# Redesigning a nanobody against glutamate 5-kinase

Target, from bacterial glutamate 5-kinase: MPRRLRLKNRKRWIFGAPPAGEITVDEGATAAILERGSSLLPKGIKSVTGNFSRGEVIRICNLEGRDIAHGVSRYNSDALRRIAGHHSQEIDAILGYEYGPVAVHRDDMITR

Starting nanobody: QVQLQESGGGLVQAGGSLRLSCAKSGRTSSILAVGWFRQAPGKEREFVAAIWRYSGSTNYADSVKGRFTILRDKGMNTAYLQMNSLEPEDTAVYYCAAHVLVGDNDGTYFFWGQGTQVTVSS

The two are predicted to dock like this:
Amino acid sequence: MPRRLRLKNRKRWIFGAPPAGEITVDEGATAAILERGSSLLPKGIKSVTGNFSRGEVIRICNLEGRDIAHGVSRYNSDALRRIAGHHSQEIDAILGYEYGPVAVHRDDMITR
Amino acid sequence: QVQLQESGGGLVQAGGSLRLSCAKSGRTSSILAVGWFRQAPGKEREFVAAIWRYSGSTNYADSVKGRFTILRDKGMNTAYLQMNSLEPEDTAVYYCAAHVLVGDNDGTYFFWGQGTQVTVSS
């Protein structure tokens, strides 16, 4: 059966990988991530840099370019560009498929 | 689900070497990273090494840097831990682990196997 890995061991895995790309998020998403420990939703995404697959580690930056978190992307970079700024309910209509409502799940995110 | 089978453990003298193998089966395409943890008697399971699927980046616990090397095939079907310059403090059950993206609404999961005993005698 799968088990949740303790936080320090997740930090070793996530921060140990060089980011494959970067997601820039708006002020609301920044506050949600840093203050409330929330998942990153597509509507909070302003831009996506780099080319990466679903499941790769990416850097999350605020509007000033400051690295605020690293996390595992639930969508590839092209998909993220298409759904950026949209509500999660729109994902299937935009992409023709859905891998759930978040771009980066809170459990796969390590804030800085 | 992902299933993991470790092999290669045993008894070795201090200063010796062993290579552990981890064979993976099941939904292996969802694996993001593979790694090794170990647990000595009376201690918590601790991180040893990991290798990330896409980048090939590696990460090691400080206590094994320079002595242990994690390797994998391109498909992540088999991962290896080459352990050199073994010390009695390396004695533990070694577990292969996989960091996996499975559910649409959940975070990632870890799976690990039954473990393989490594005993380093002085």

The site spans a target helix carrying W13 and I14, strands carrying S53, G55 and E56, and loops carrying R54, R74, H105 and D108. Numbering is sequential along each chain, not by antibody convention.

All structures and binding effects here come from computation, not experiment. Each mutant is built from and compared with the incumbent, the best design so far, and its swaps carry forward only if it takes that place.

## 1. Positions 34 and 55

The first mutant swaps V to L at position 34 and S to A at position 55. V34 grazes target W13, while S55 has no stable contact.

The model predicts essentially unaltered binding. L34 loses its light contact and A55 brushes target S53, suggesting that both positions are peripheral.

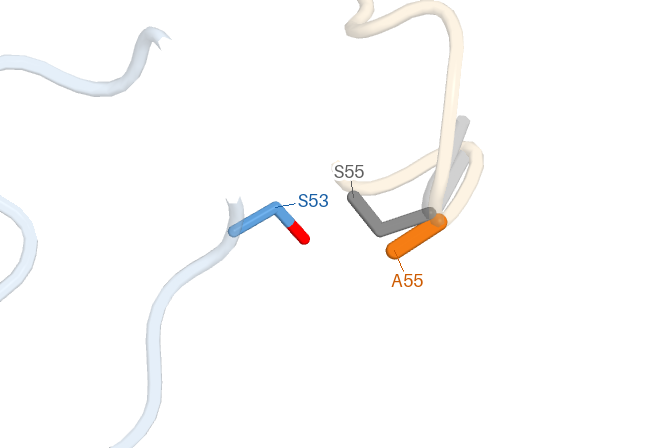
S to A at position 55, with the old binder laid onto the new pose: old side chain gray, new orange, target S53 blue. The close-ups each come from a single predicted structure, whose polar contacts are dashed; the text goes by what most predictions agree on, which may be fewer bonds.

## 2. Positions 104 and 106

CDR3 takes D to G at position 104 and D to Y at position 106. Both aspartates form backbone hydrogen bonds with target R74, and D104 rests against target Y99 and G100.

Predicted binding is severely impaired. No reliable pose emerges; glycine's flexibility or tyrosine's bulk may unsettle the loop.

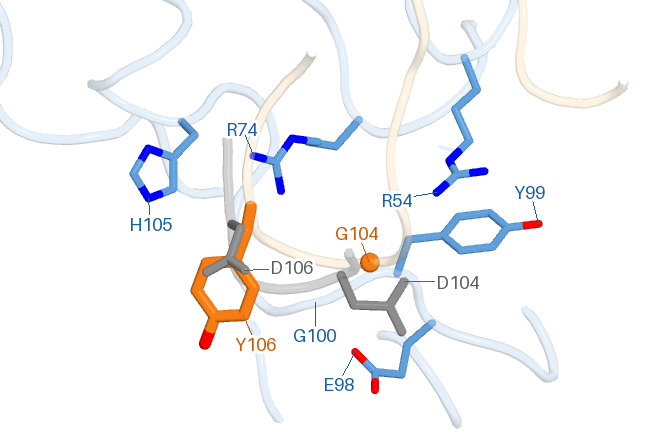
D to G at position 104 and D to Y at position 106, near target R74, Y99 and G100.

## 3. Positions 59 and 107

The swaps are N to P at position 59 and G to A at position 107. N59 hydrogen-bonds to the backbone of target R12 and touches target G16. G107 skims target R74, H105, D107 and D108.

Introducing them decreases predicted affinity. The pose is uncertain, but either swap could restrict a needed backbone shape.

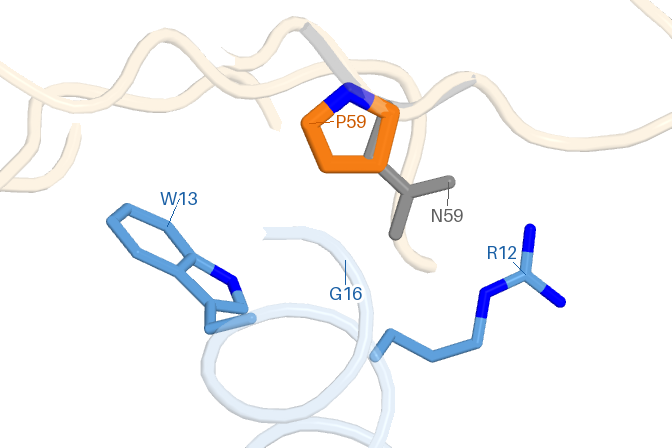
N to P at position 59, laid onto the earlier pose beside target R12, W13 and G16.

## 4. Positions 33 and 110

This mutant combines A to W at position 33 with F to I at position 110. Both old residues contact target W13, and F110 also meets target L5 and pairs backbones with target R3.

Computed affinity moves sharply downward. No dependable pose results, though tryptophan may overfill the space that alanine occupies.

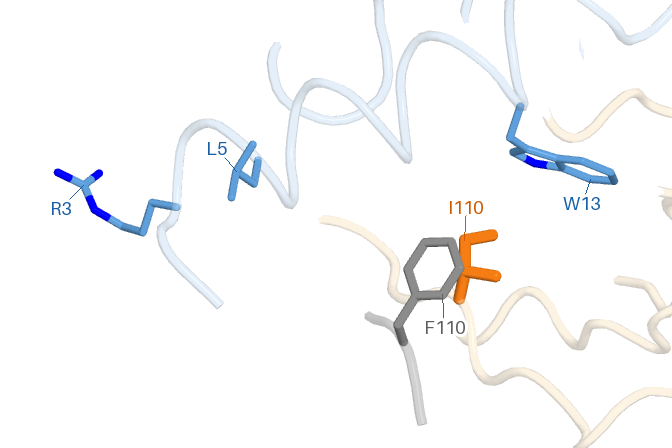
F to I at position 110, with target R3, L5 and W13.

## 5. Positions 101 and 110

F to I at position 110 now accompanies L to F at position 101, where leucine lies against target R54 and R74.

The pair leaves a stronger predicted binder, the new incumbent. F101 adds target G55 and V72, plausibly through its broader ring. I110 keeps phenylalanine's contacts, which points to W33 as the problem in mutant 4.

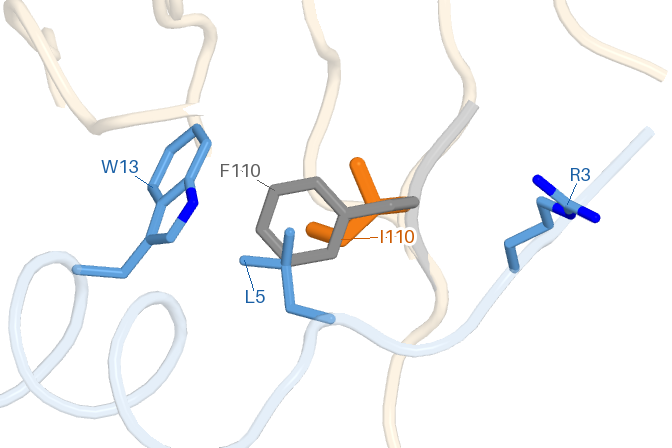
F to I at position 110, beside target R3, L5 and W13.

## 6. Positions 32 and 99

Next come L to V at position 32 in CDR1 and H to L at position 99 in CDR3. L32 touches target G55, and H99 touches target W13.

The model predicts improved binding, and this mutant becomes the incumbent. V32 retains its contact, while L99 reaches target I14 as well as W13. Leucine probably suits this nonpolar patch better than histidine, although neither swap is tested alone.

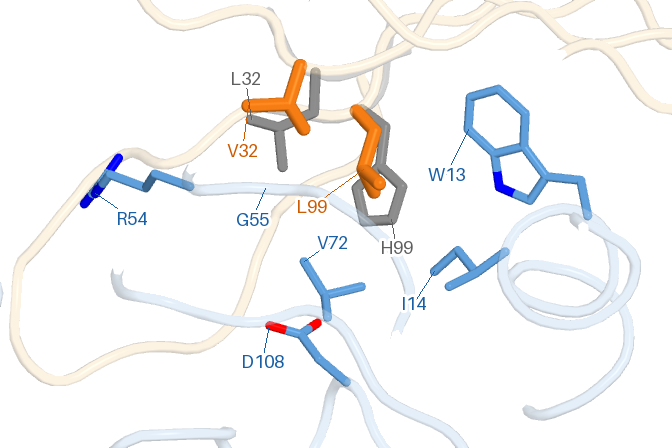
H to L at position 99 and L to V at position 32, with target W13, I14 and G55.

## 7. Positions 55, 59 and 110

The swaps are S to T at position 55, N to R at position 59 and I to F at position 110. In the incumbent, S55 makes a backbone hydrogen bond with target E56, N59 touches target G16 and A17, and I110 meets target R10 and W13.

Modelled binding is impaired. R59 forms a salt bridge with target E56 and T55 hydrogen-bonds to target S53, but the pose shifts. Binder V32, F47 and W52 each lose a contact, which may outweigh the gains.

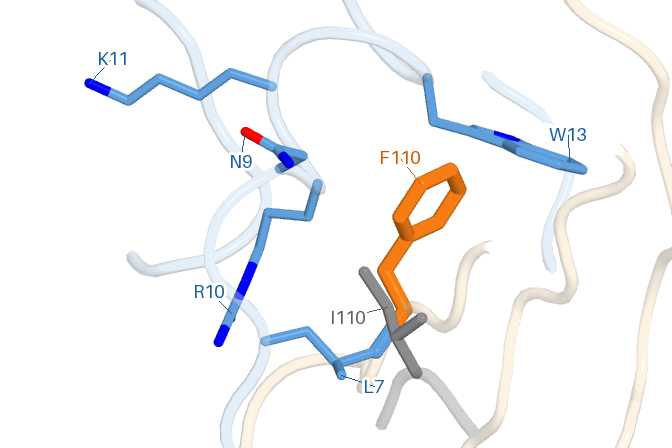
I to F at position 110, with target N9, R10 and W13.

## 8. Positions 101 and 110

This mutant carries F to Y at position 101 and I to K at position 110. F101 lies against target R54, G55 and R74, and I110 against target R10 and W13.

Introducing both greatly decreases predicted affinity. No trustworthy pose results; lysine's positive charge may be unwelcome near target R10 and K11.

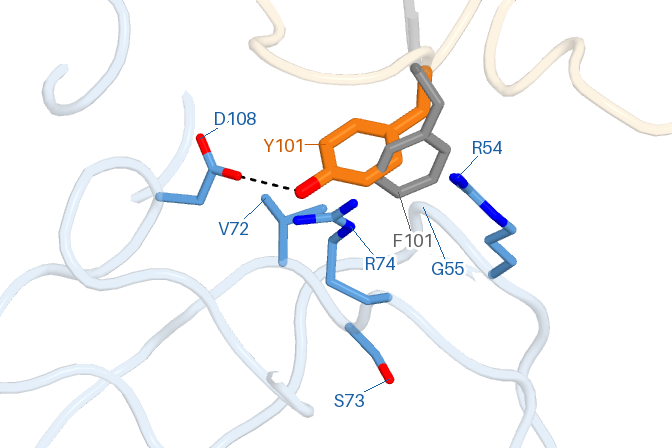
F to Y at position 101, with target R54, G55 and R74.

## 9. Positions 54 and 98

The swaps are Y to W at position 54 and A to S at position 98. Y54 contacts target S53, and A98 grazes target W13.

Computed affinity hardly moves, so the incumbent stays. W54 adds target E56 without evident benefit, and S98 remains marginal.

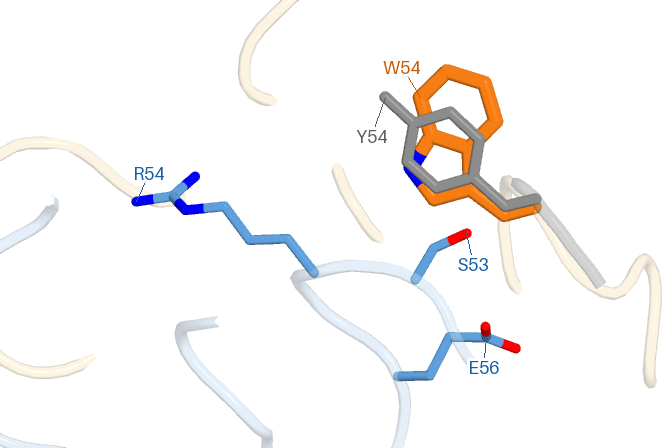
Y to W at position 54, with target S53, R54 and E56.

## 10. Positions 99 and 104

Here L to F at position 99 joins D to P at position 104. L99 contacts target W13 and I14, while D104 contacts target Y99 and G100.

These swaps leave a weaker predicted binder. F99 loses target I14, P104 only skims its neighbours, and binder A50 loses target W13. Looser packing at either site could be responsible.

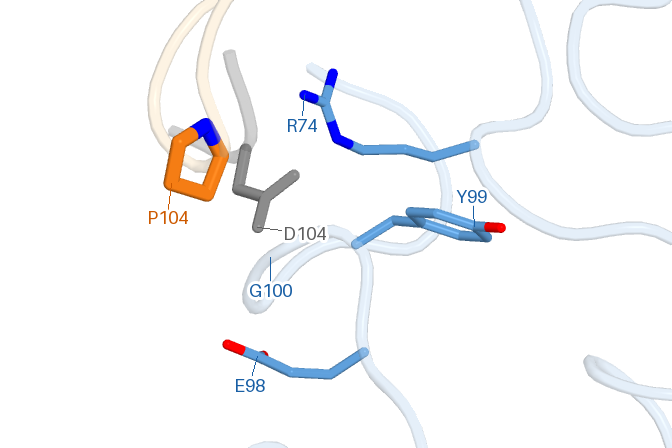
D to P at position 104, with target R74, E98, Y99 and G100.

## 11. Positions 50, 99 and 105

The swaps are A to I at position 50, L to Y at position 99 and N to H at position 105. A50 and L99 both contact target W13, and N105 makes a backbone hydrogen bond with target H105.

The model predicts greatly impaired binding. Position 105 keeps its bond, but binder I50 has no stable contact and binder Y99 meets target K11 instead. The larger side chains apparently fit poorly around target W13.

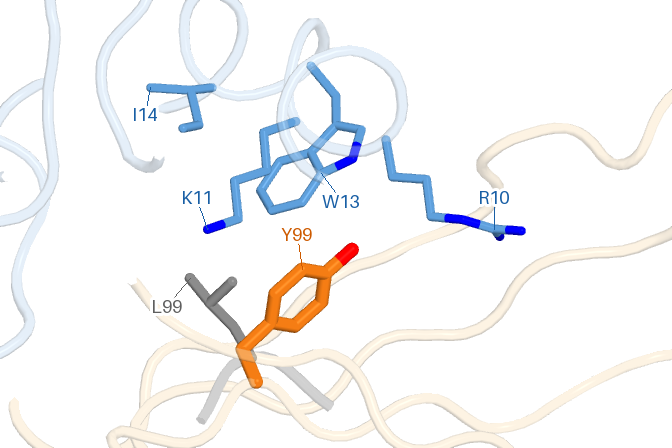
L to Y at position 99, with target K11, W13 and I14.

## 12. Positions 99 and 107

This mutant pairs L to I at position 99 with G to N at position 107. L99 sits against target W13 and I14, while G107 skims the target loops around R74 and D108.

Predicted binding is severely impaired, and no reliable pose shows why. Both mutants replacing G107 fare worse, hinting that glycine matters, but isoleucine's branching may also contribute.

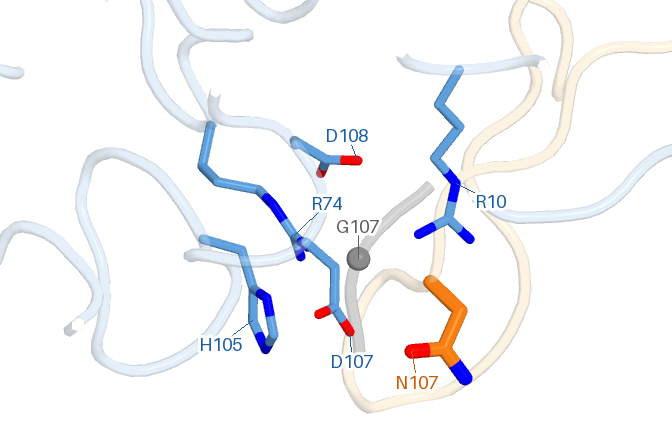
G to N at position 107, with target R74, H105, D107 and D108.

## 13. Positions 97, 106 and 109

CDR3 takes A to L at position 97, D to N at position 106 and Y to S at position 109. A97 grazes target W13, D106 makes a backbone hydrogen bond with target R74, and Y109 has no stable contact.

Introducing the three increases predicted affinity, giving a new incumbent. L97 now packs against target W13, whose backbone gains a hydrogen bond from binder N59. N106 keeps its bond and S109 stays unengaged. Fuller packing around the tryptophan is a plausible but unisolated cause.

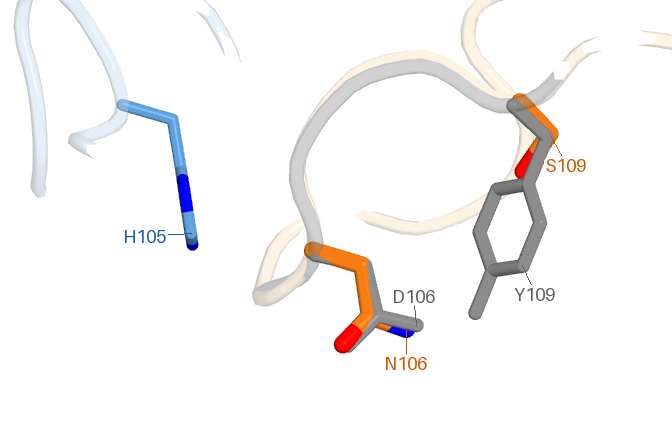
D to N at position 106 and Y to S at position 109, with target H105.

## 14. Positions 54, 57 and 97

The swaps are Y to Q at position 54, S to D at position 57 and L to Y at position 97. The old residues touch target S53, P18 and W13, respectively.

Computed affinity moves downward. Q54 and Y97 keep their partners, but D57 lies near target E56, suggesting repulsion between negative charges.

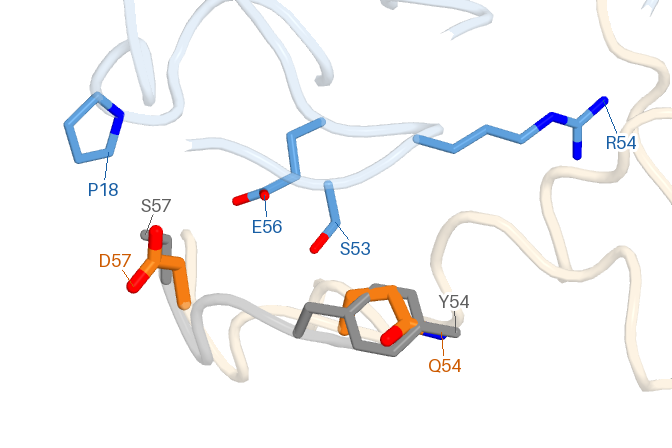
Y to Q at position 54 and S to D at position 57, with target P18, S53 and E56.

## 15. Positions 57 and 101

This mutant combines S to A at position 57 with F to Y at position 101. S57 touches target P18, and F101 touches target R54, G55 and R74.

The pair leaves an about equally good predicted binder, so the incumbent stays. A57 loses its contact, while Y101 trades target G55 for a hydrogen bond to the backbone of target S73. Tyrosine thus seems tolerated, implicating K110 in mutant 8.

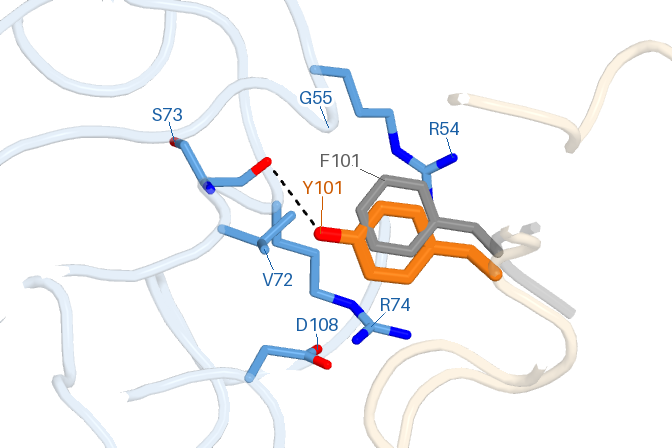
F to Y at position 101, with target R54, S73 and R74.

## 16. Positions 99 and 106

The swaps L to H at position 99 and N to D at position 106 restore starting residues. L99 contacts target W13 and I14, and N106 makes a backbone hydrogen bond with target R74.

The model predicts greatly impaired binding. D106 keeps its bond, and H99 hydrogen-bonds to target W13, but both H99 and binder W52 lose target I14. Lost nonpolar packing probably matters, although the restored charge may too.

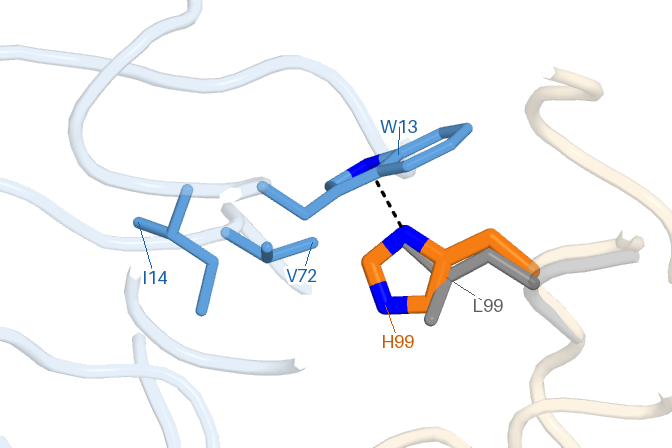
L to H at position 99, with target W13, I14 and V72.

## What the target wants

Mutant 13 is the best design, with far stronger predicted binding than the start. It carries V32, L97, L99, F101, N106, S109 and I110.

Final sequence: QVQLQESGGGLVQAGGSLRLSCAKSGRTSSIVAVGWFRQAPGKEREFVAAIWRYSGSTNYADSVKGRFTILRDKGMNTAYLQMNSLEPEDTAVYYCLALVFVGDNNGTSIFWGQGTQVTVSS

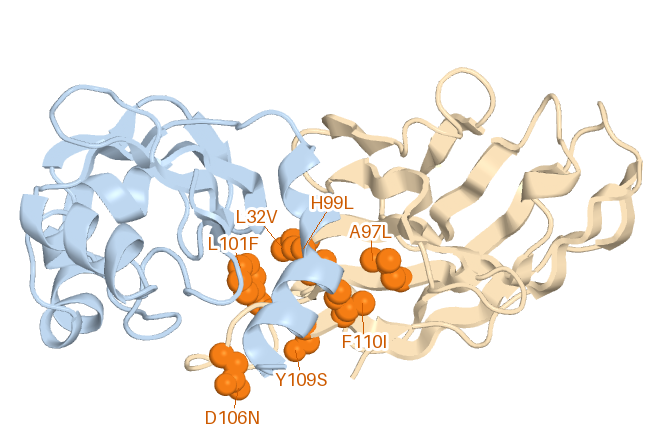
The final complex, with the target pale blue, the binder pale orange and side chains changed from the start as orange spheres.

The predictions favor a nonpolar cradle for target W13 and I14, built from binder F37, F47, A50, W52, L97 and L99, with leucine the best-supported choice at 99. They also favor an aromatic ring at 101 against target R54 and R74. Binder G103, N105, N106 and T108 anchor CDR3 through backbone hydrogen bonds with target R74, H105, K11 and D108, so preserving that loop's shape, including D104 and G107, appears worthwhile.

The predictions disfavor designs with bulk at binder positions 33 or 50, aromatic or polar residues at 99, aspartate at 57, proline or arginine at 59, or lysine at 110. Because every mutant combines swaps, each single-position preference remains an inference.